Q: Which protein is the target, and which binder does the design work start from?
Target sequence: MYRGITMLTQFSKLSLDTDGRYATDTELQFIEDYLESVDVRISTYEKIKANEEAILQEVDAKMHELNKDNCLYKMDEHGQDICRRDRKQAIKYTSAAMVINDLDRLRDGLLIWLQTIVRAVGYERFVRTHYPIIQEVIKQYLTPEEAKFILPAFQLDCTILGA
Starting binder: STEELLEEVEELIEELEEEVKDDDSPLARRIKRIVSKLRNILKRYGPYISEPVLIPLIIILKVAKKLIKNS

A model of the two together, with the target as the first chain:
Amino acid sequence: MYRGITMLTQFSKLSLDTDGRYATDTELQFIEDYLESVDVRISTYEKIKANEEAILQEVDAKMHELNKDNCLYKMDEHGQDICRRDRKQAIKYTSAAMVINDLDRLRDGLLIWLQTIVRAVGYERFVRTHYPIIQEVIKQYLTPEEAKFILPAFQLDCTILGA
Amino acid sequence: STEELLEEVEELIEELEEEVKDDDSPLARRIKRIVSKLRNILKRYGPYISEPVLIPLIIILKVAKKLIKNS
Repeated sequence: MYRGITMLTQFSKLSLDTDGRYATDTELQFIEDYLESVDVRISTYEKIKANEEAILQEVDAKMHELNKDNCLYKMDEHGQDICRRDRKQAIKYTSAAMVINDLDRLRDGLLIWLQTIVRAVGYERFVRTHYPIIQEVIKQYLTPEEAKFILPAFQLDCTILGA
Repeated sequence: STEELLEEVEELIEELEEEVKDDDSPLARRIKRIVSKLRNILKRYGPYISEPVLIPLIIILKVAKKLIKNS
């Protein structure tokens, strides 16, 4: 599914393929299947949004403890401020990608660009620790069913940024 | 804005409902179900619906509108 067709690509294809003809049951079933998942996707997104500050603070505290006395990576106050901004942005974009079920948009619209910056500033060790911690913290706010929808998106963050 | 997107969703729903109102075709019946599910979603989450939630709903409604117009 992840490798096949994203939601936006599937909807765009359906619009083009049905120009001047009737839609089939299979084509409409794709829309109905997405709608069956929407309640859980919305609940997941809104829980992450509602707990955003608690999530950010917990991630920050865990990273501070893991990197006590710069034992894992060296990062000054300015770098930490930039990473806190990026953390907030990454959580928002990743959650939105889960709602629309479009991980290609997440990869192309954020992750490739952010990966380039990480390599340019040398924060590879930071991101390899940081993004798995975000995933760990966010799971604490979700049911197992909700986690099934968000974790693939955060795993893409980990894979792209940690590469 | 969120208000603009919500207004667009409601407008598309109203247009679709009028288009399929007296249509008993299999396509119209499927579109009636889709619209009914979307109205239930809006009723349940309406006061706090966010922009990322509204985007896929608009896309679904635009696709449905194109399908019924082509029939």

A: The target is a phycobilisome protein from cyanobacteria, perhaps one domain of it; phycobilisomes are the light-harvesting antennae of these organisms. The binder is a 71-residue minibinder.

Q: Where does the starting binder sit?

A: Its helices 2 and 3 lie against a largely helical surface. Target residues F11, I31, Y34, L35, V38 and I42 offer nonpolar contacts, while D25, E32, E36 and D39 supply negative charge. Binder arginines and K37 on helix 2 face those acids, and nonpolar residues on both helices cover the greasy patch. All of this is computed, not measured: a model predicts the interfaces and scores them to estimate how binding changes.

Q: The first round makes three substitutions on helix 2: L27I, R33Y and I34M. What do the old residues touch, and what follows?

A: L27 packs against target Y22 and L28, R33 forms a salt bridge with E32, and I34 sits against I31, E32 and L35. Together the substitutions are predicted to weaken binding by a large margin, so the starting design remains the incumbent. The model settles on no reliable placement, so the new contacts are unknown. Tyrosine cannot replace arginine's charge opposite E32, which may contribute.

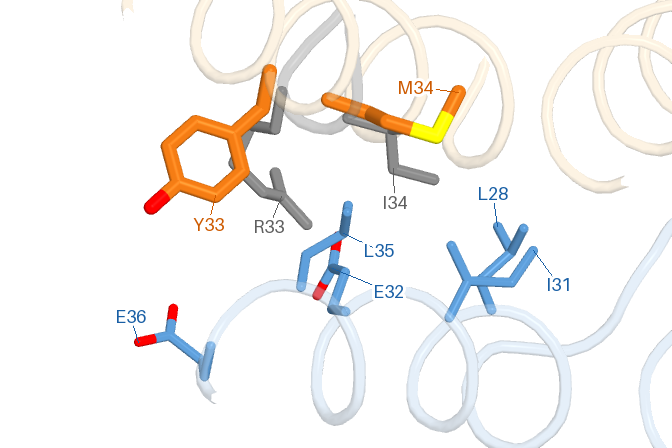
Binder substitutions R33Y and I34M, laid onto the earlier pose, with the old side chains gray, the new ones orange and target residues including I31, E32 and L35 blue. Each close-up shows one of several predicted models, with close polar atoms joined by dashes; a bond that most other predictions lack is treated as absent in the text.

Q: Next come R30I and K37M on helix 2, with S71D at the C-terminal end. What is at stake?

A: R30 forms salt bridges with target D25 and E32, hydrogen-bonds to Q29 and packs on L28. K37 pairs with E36 and rests on L35, while S71 touches Y22. The combination is computed to be highly unfavorable, and the incumbent stays. Again no placement is reliable. A plausible reason is that two positive charges facing acids are gone.

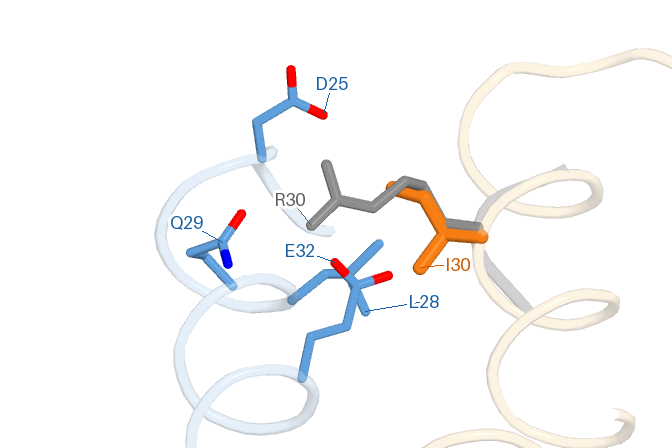
Binder substitution R30I, laid onto the earlier pose, near target D25, L28, Q29 and E32.

Q: What if R30F is paired with R33M?

A: Both arginines sit on helix 2, R30 bridging D25 and E32 and R33 also pairing with E32. This round is predicted to impair binding, plainly though less drastically than the previous two, and nothing is carried forward. The modelled pose is uncertain. Phenylalanine and methionine can offer nonpolar contact but no charge for the acids, a likely handicap.

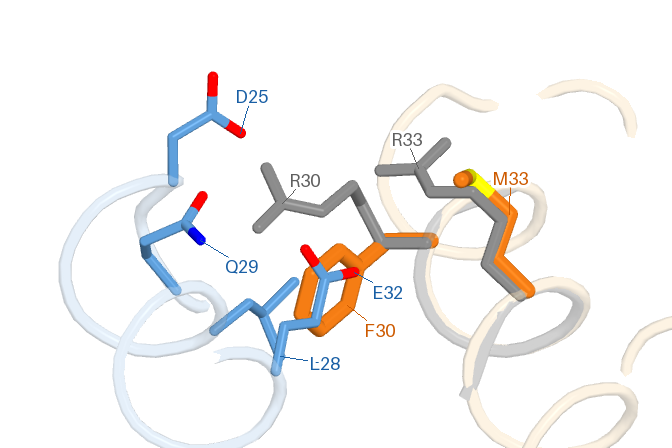
Binder substitutions R30F and R33M, laid onto the earlier pose, beside target D25, L28, Q29 and E32.

Q: The next round turns to nonpolar positions, with I34Q on helix 2 and I59M on helix 3. How does it fare?

A: I34 packs against target I31, E32 and L35, and I59 against F11. The pair is predicted to be strongly deleterious, leaving the incumbent in place. With no dependable pose, the cause stays open; polar glutamine is probably a poor match for I31 and L35, but the round does not separate it from I59M.

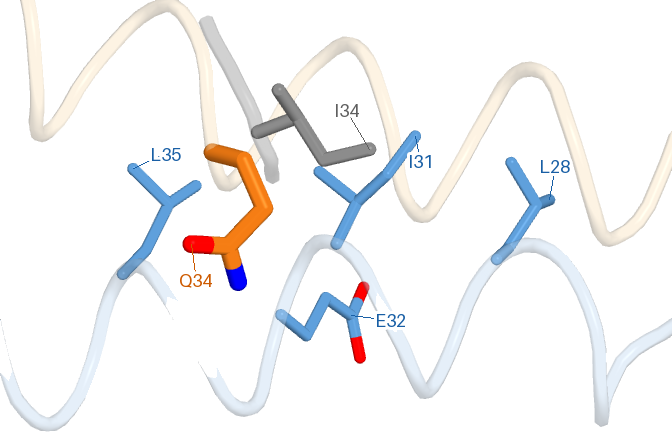
Binder substitution I34Q, laid onto the earlier pose, with target L28, I31, E32 and L35.

Q: And R30Q together with L57K?

A: R30 has the salt bridges to D25 and E32 described above; L57, on helix 3, has no steady target contact. The round is predicted to diminish binding greatly, and the incumbent is kept. No trustworthy interface emerges. Glutamine is polar but uncharged, so it cannot restore the salt bridges, though L57K may matter too.

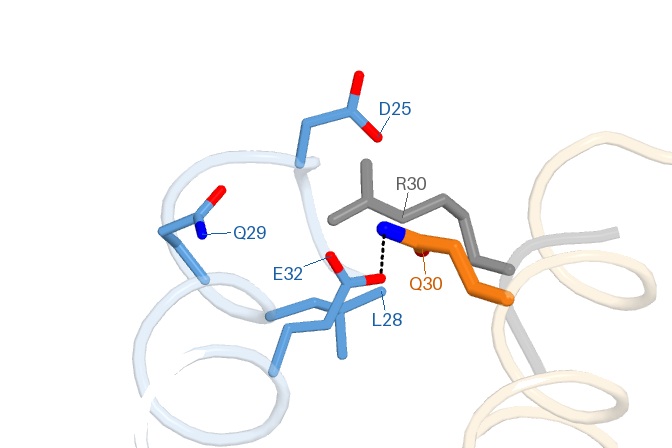
Binder substitution R30Q near target D25, L28, Q29 and E32.

Q: Now L38M and I41L on helix 2 are combined with I60N on helix 3. What do those residues do?

A: L38 packs on target L35, I41 on V38, and I60 on F11, I31, Y34 and L35. The trio is computed to be very unfavorable, and none of it is kept. The model offers no confident arrangement. Polar asparagine amid that nonpolar cluster is a reasonable suspect, since the other two substitutions swap one nonpolar side chain for another.

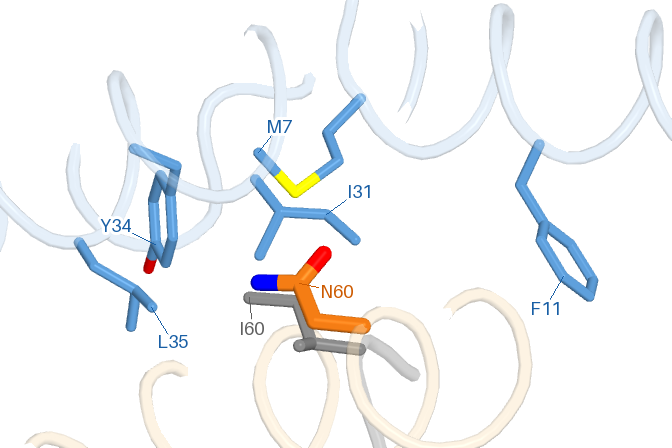
Binder substitution I60N with target M7, F11, I31, Y34 and L35.

Q: What does I34R do, made alongside S71Y?

A: I34 brings nonpolar contact to I31 and L35, and S71 touches Y22. This round is predicted to weaken binding severely, so the incumbent is unchanged. The new contacts cannot be read with confidence. Arginine could in principle suit nearby E32, but it gives up isoleucine's compact nonpolar surface, which may outweigh that.

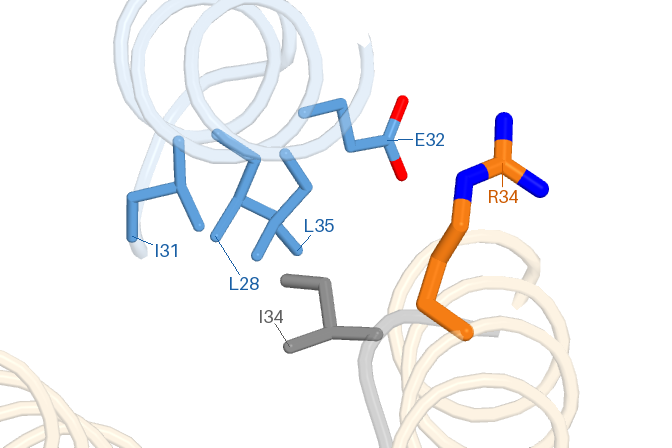
Binder substitution I34R, laid onto the earlier pose, facing target L28, I31, E32 and L35.

Q: L38M returns, this time with Y45R on helix 2 and S71N at the C-terminal end. What changes?

A: Y45 hydrogen-bonds to the backbone of target D39 and packs on I42; L38 touches L35 and S71 touches Y22. The round is predicted to be neutral, so the incumbent is retained. Here the interface is legible: M38 keeps L35, and R45 forms salt bridges with D39 and E46 while still packing on I42. N71 has no steady contact, and V63 loses L14. New charge pairing may be offset by these losses.

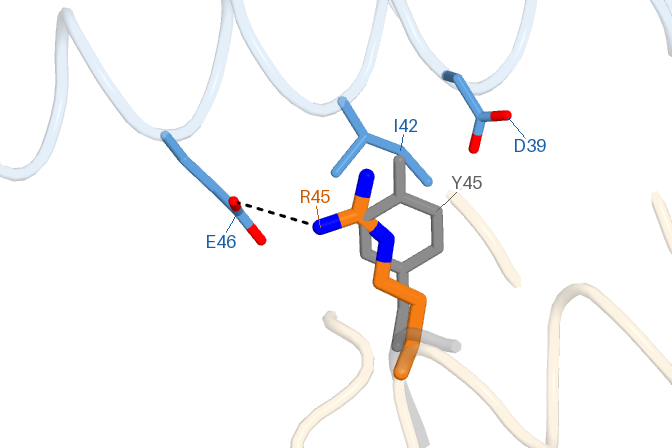
Binder substitution Y45R beside target D39, I42 and E46.

Q: How about R30S with L67I?

A: R30 is the helix 2 residue bridging D25 and E32, and L67, on helix 3, packs against T18 and A23. Together they are predicted to be markedly deleterious, and the incumbent holds. No pose is reliable. Serine is short and uncharged, so it probably cannot replace arginine's contacts; the part played by L67I is unresolved.

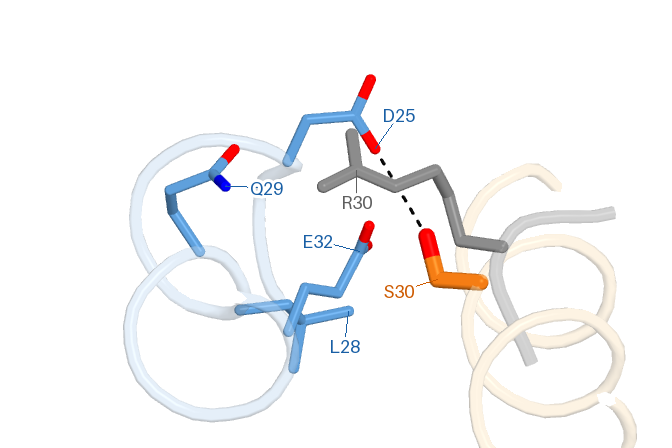
Binder substitution R30S near target D25, L28, Q29 and E32.

Q: The following round pairs R30E with I34L. What does the model say?

A: R30 faces D25 and E32, and I34 lies against I31, E32 and L35. The pair is predicted to impair binding heavily, and neither is adopted. The predicted placement is not dependable. Glutamate puts a negative charge where the target is already negative, so repulsion is a likely contributor.

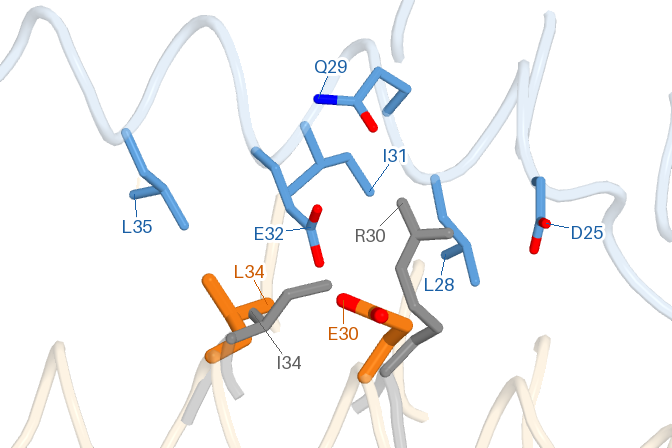
Binder substitutions R30E and I34L, laid onto the earlier pose, with target D25, L28, Q29, I31, E32 and L35.

Q: R30K keeps the positive charge. What happens when it is made with Y45D?

A: The old arginine bridges D25 and E32, while Y45 hydrogen-bonds to the D39 backbone and packs on I42. The combination is computed to be unfavorable, clearly but not among the most severe, and the incumbent stays. Its contacts are uncertain. Aspartate near target D39 may cause repulsion, so this round cannot show whether lysine alone would serve at position 30.

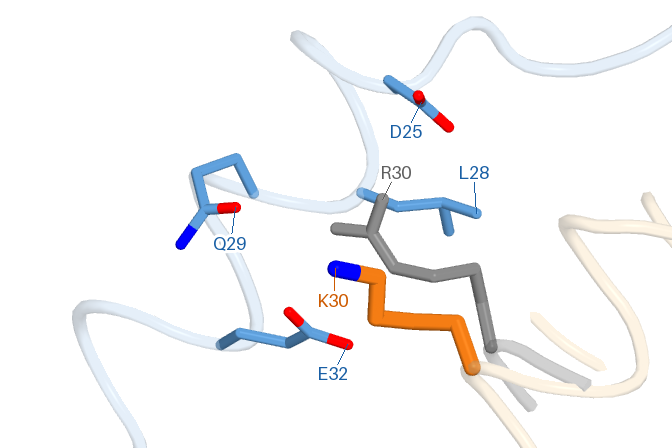
Binder substitution R30K, laid onto the earlier pose, near target D25, L28, Q29 and E32.

Q: Y48F, in the loop between helices 2 and 3, comes with L67A on helix 3. What do these do?

A: Y48 only grazes target E46, whereas L67 packs on T18 and A23. The pair is predicted to strengthen binding, plainly, and becomes the new incumbent. F48 has no steady target contact and A67 just brushes T24. V63 gains I31, but P56 loses I100 and S71 loses Y22. The contacts do not clearly explain the gain.

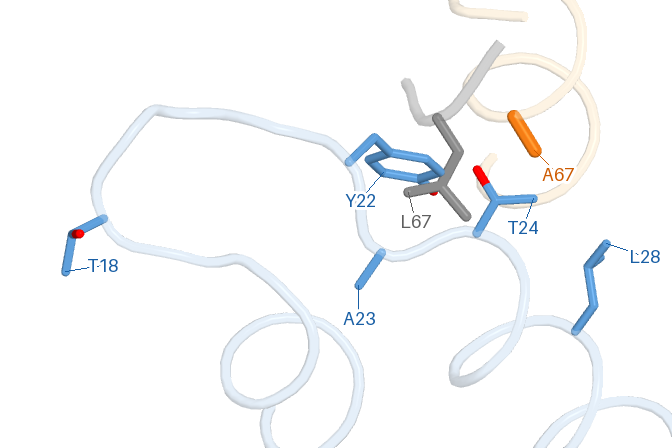
Binder substitution L67A with target T18, Y22, A23, T24 and L28.

Q: From that incumbent, P52S, I60E and A67P are made on helix 3. What do they replace?

A: P52 packs on target Y45 and A96, I60 on I31, Y34 and L35, and A67 lightly meets T24. The round is predicted to diminish binding drastically, and the incumbent survives. The binder shifts: E60 now packs on F11, S52 brushes I100 and R105, P67 grazes Y22, and I34 loses I31 and L35. Placing a charge in a nonpolar cluster is a likely problem.

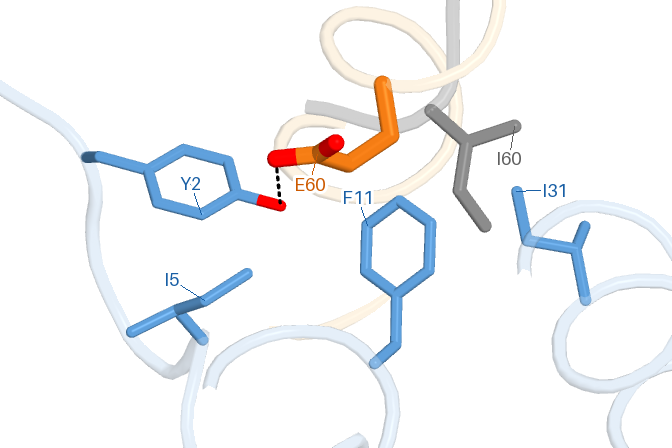
Binder substitution I60E, with the old binder laid onto the new pose, near target Y2, I5, F11 and I31.

Q: And R30I with K37Y and I59K?

A: In the current incumbent R30 still bridges D25 and E32, K37 pairs with D39, and I59 packs on L8. The trio is predicted to be profoundly deleterious, and is not carried forward. No firm interface is modelled. Two positive charges leave helix 2, and the one added at position 59 replaces a nonpolar contact, which plausibly hurts.

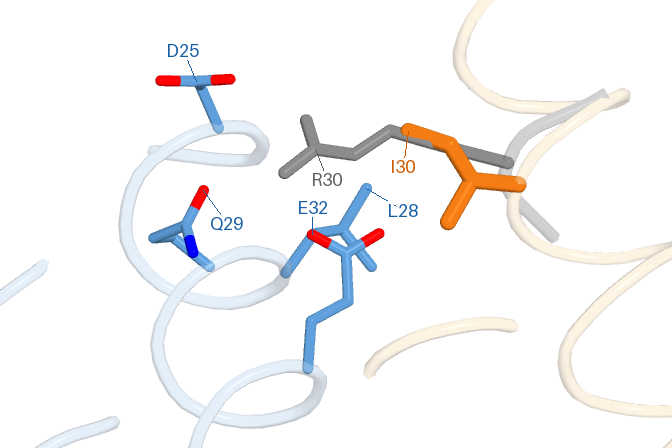
Binder substitution R30I, laid onto the earlier pose, beside target D25, L28, Q29 and E32.

Q: Next are L42V on helix 2 and V53L and P56V on helix 3. How do these nonpolar exchanges turn out?

A: L42 has no steady target contact, V53 packs on I42, and P56 on Y34. Together they are predicted to improve binding, plainly, and form the new incumbent. V42 still has no steady contact; L53 lightly meets Y34 and I42, and V56 packs on both Y34 and I100. K37 now pairs with E36 rather than D39. The added nonpolar contact at V56 may help, though the three are not separated.

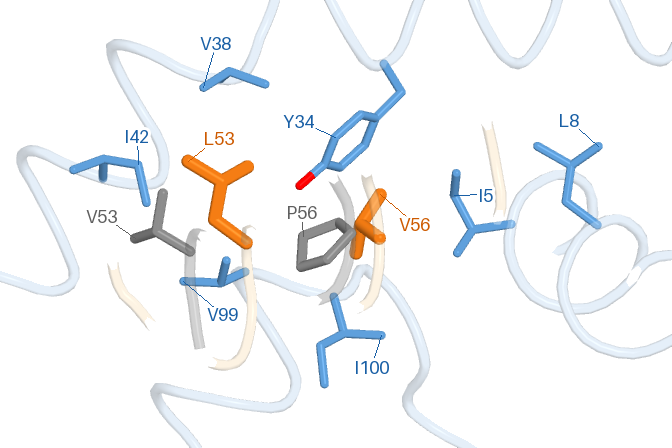
Binder substitutions V53L and P56V with target I5, L8, Y34, V38, I42, V99 and I100.

Q: What about L38V with K66Q?

A: L38, on helix 2, packs on target L35; K66, on helix 3, lightly touches S15 and D19. The pair is predicted to boost binding, again plainly, and replaces the incumbent. V38 keeps L35, Q66 lightly touches T18, G20 and R21, and the backbone of N70 gains a hydrogen bond to Y22. That bond may contribute, but the credit cannot be divided.

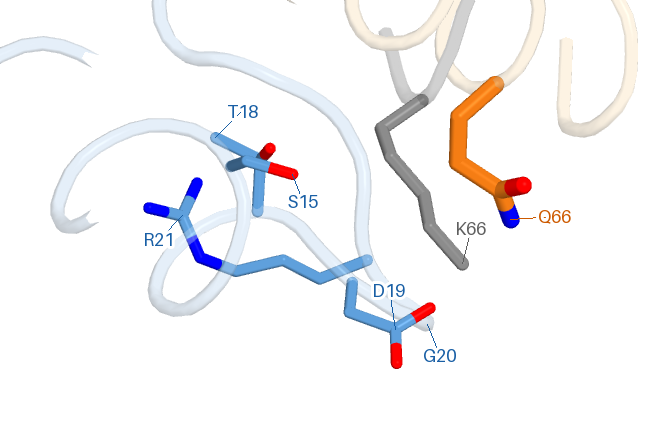
Binder substitution K66Q near target S15, T18, D19, G20 and R21.

Q: Which design ends up best overall?

A: The last incumbent does, carrying Y48F, L67A, L42V, V53L, P56V, L38V and K66Q. It is predicted to bind much better than the start, through a confidently modelled interface, though real binding is unknown.
Final binder: STEELLEEVEELIEELEEEVKDDDSPLARRIKRIVSKVRNIVKRYGPFISEPLLIVLIIILKVAKQAIKNS

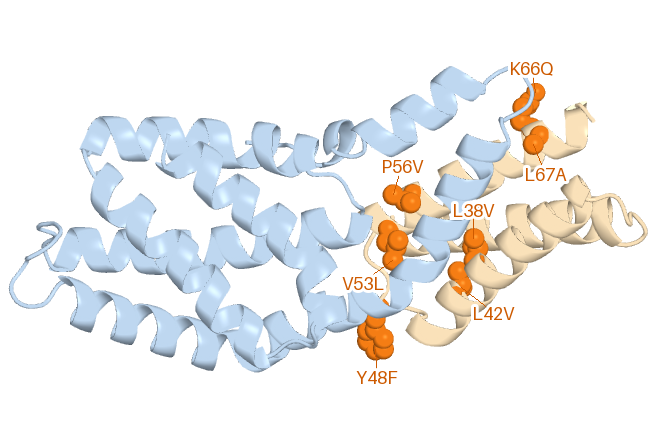
The whole final complex, with the target pale blue, the binder pale orange and side chains that differ from the start shown as orange spheres.

Q: So what does this target want from a binder?

A: The predictions favor a positively charged helix 2 beside a nonpolar seam. R30 faces D25 and E32, and every round replacing it loses, whether with a nonpolar, polar, negative or lysine side chain, though always with other substitutions. R33 opposite E32, K37 near E36 and R44 opposite D39 extend the charge pattern; replacements at 33 and 37 appear only in losing rounds, and R44 is never tested.

For the seam, the predictions favor keeping isoleucine at 34 and 60, against I31, Y34 and L35. Polar or charged replacements there are best avoided, and even leucine or methionine at 34 appears only in losing combinations. I59 also looks worth keeping nonpolar. Position 38 accepts valine, and position 56 suits valine against Y34 and I100. Position 45 tolerates arginine in a neutral round, while aspartate there, near D39, looks risky. Small alanine at 67 and glutamine at 66 fit winning combinations, but their separate effects remain unknown.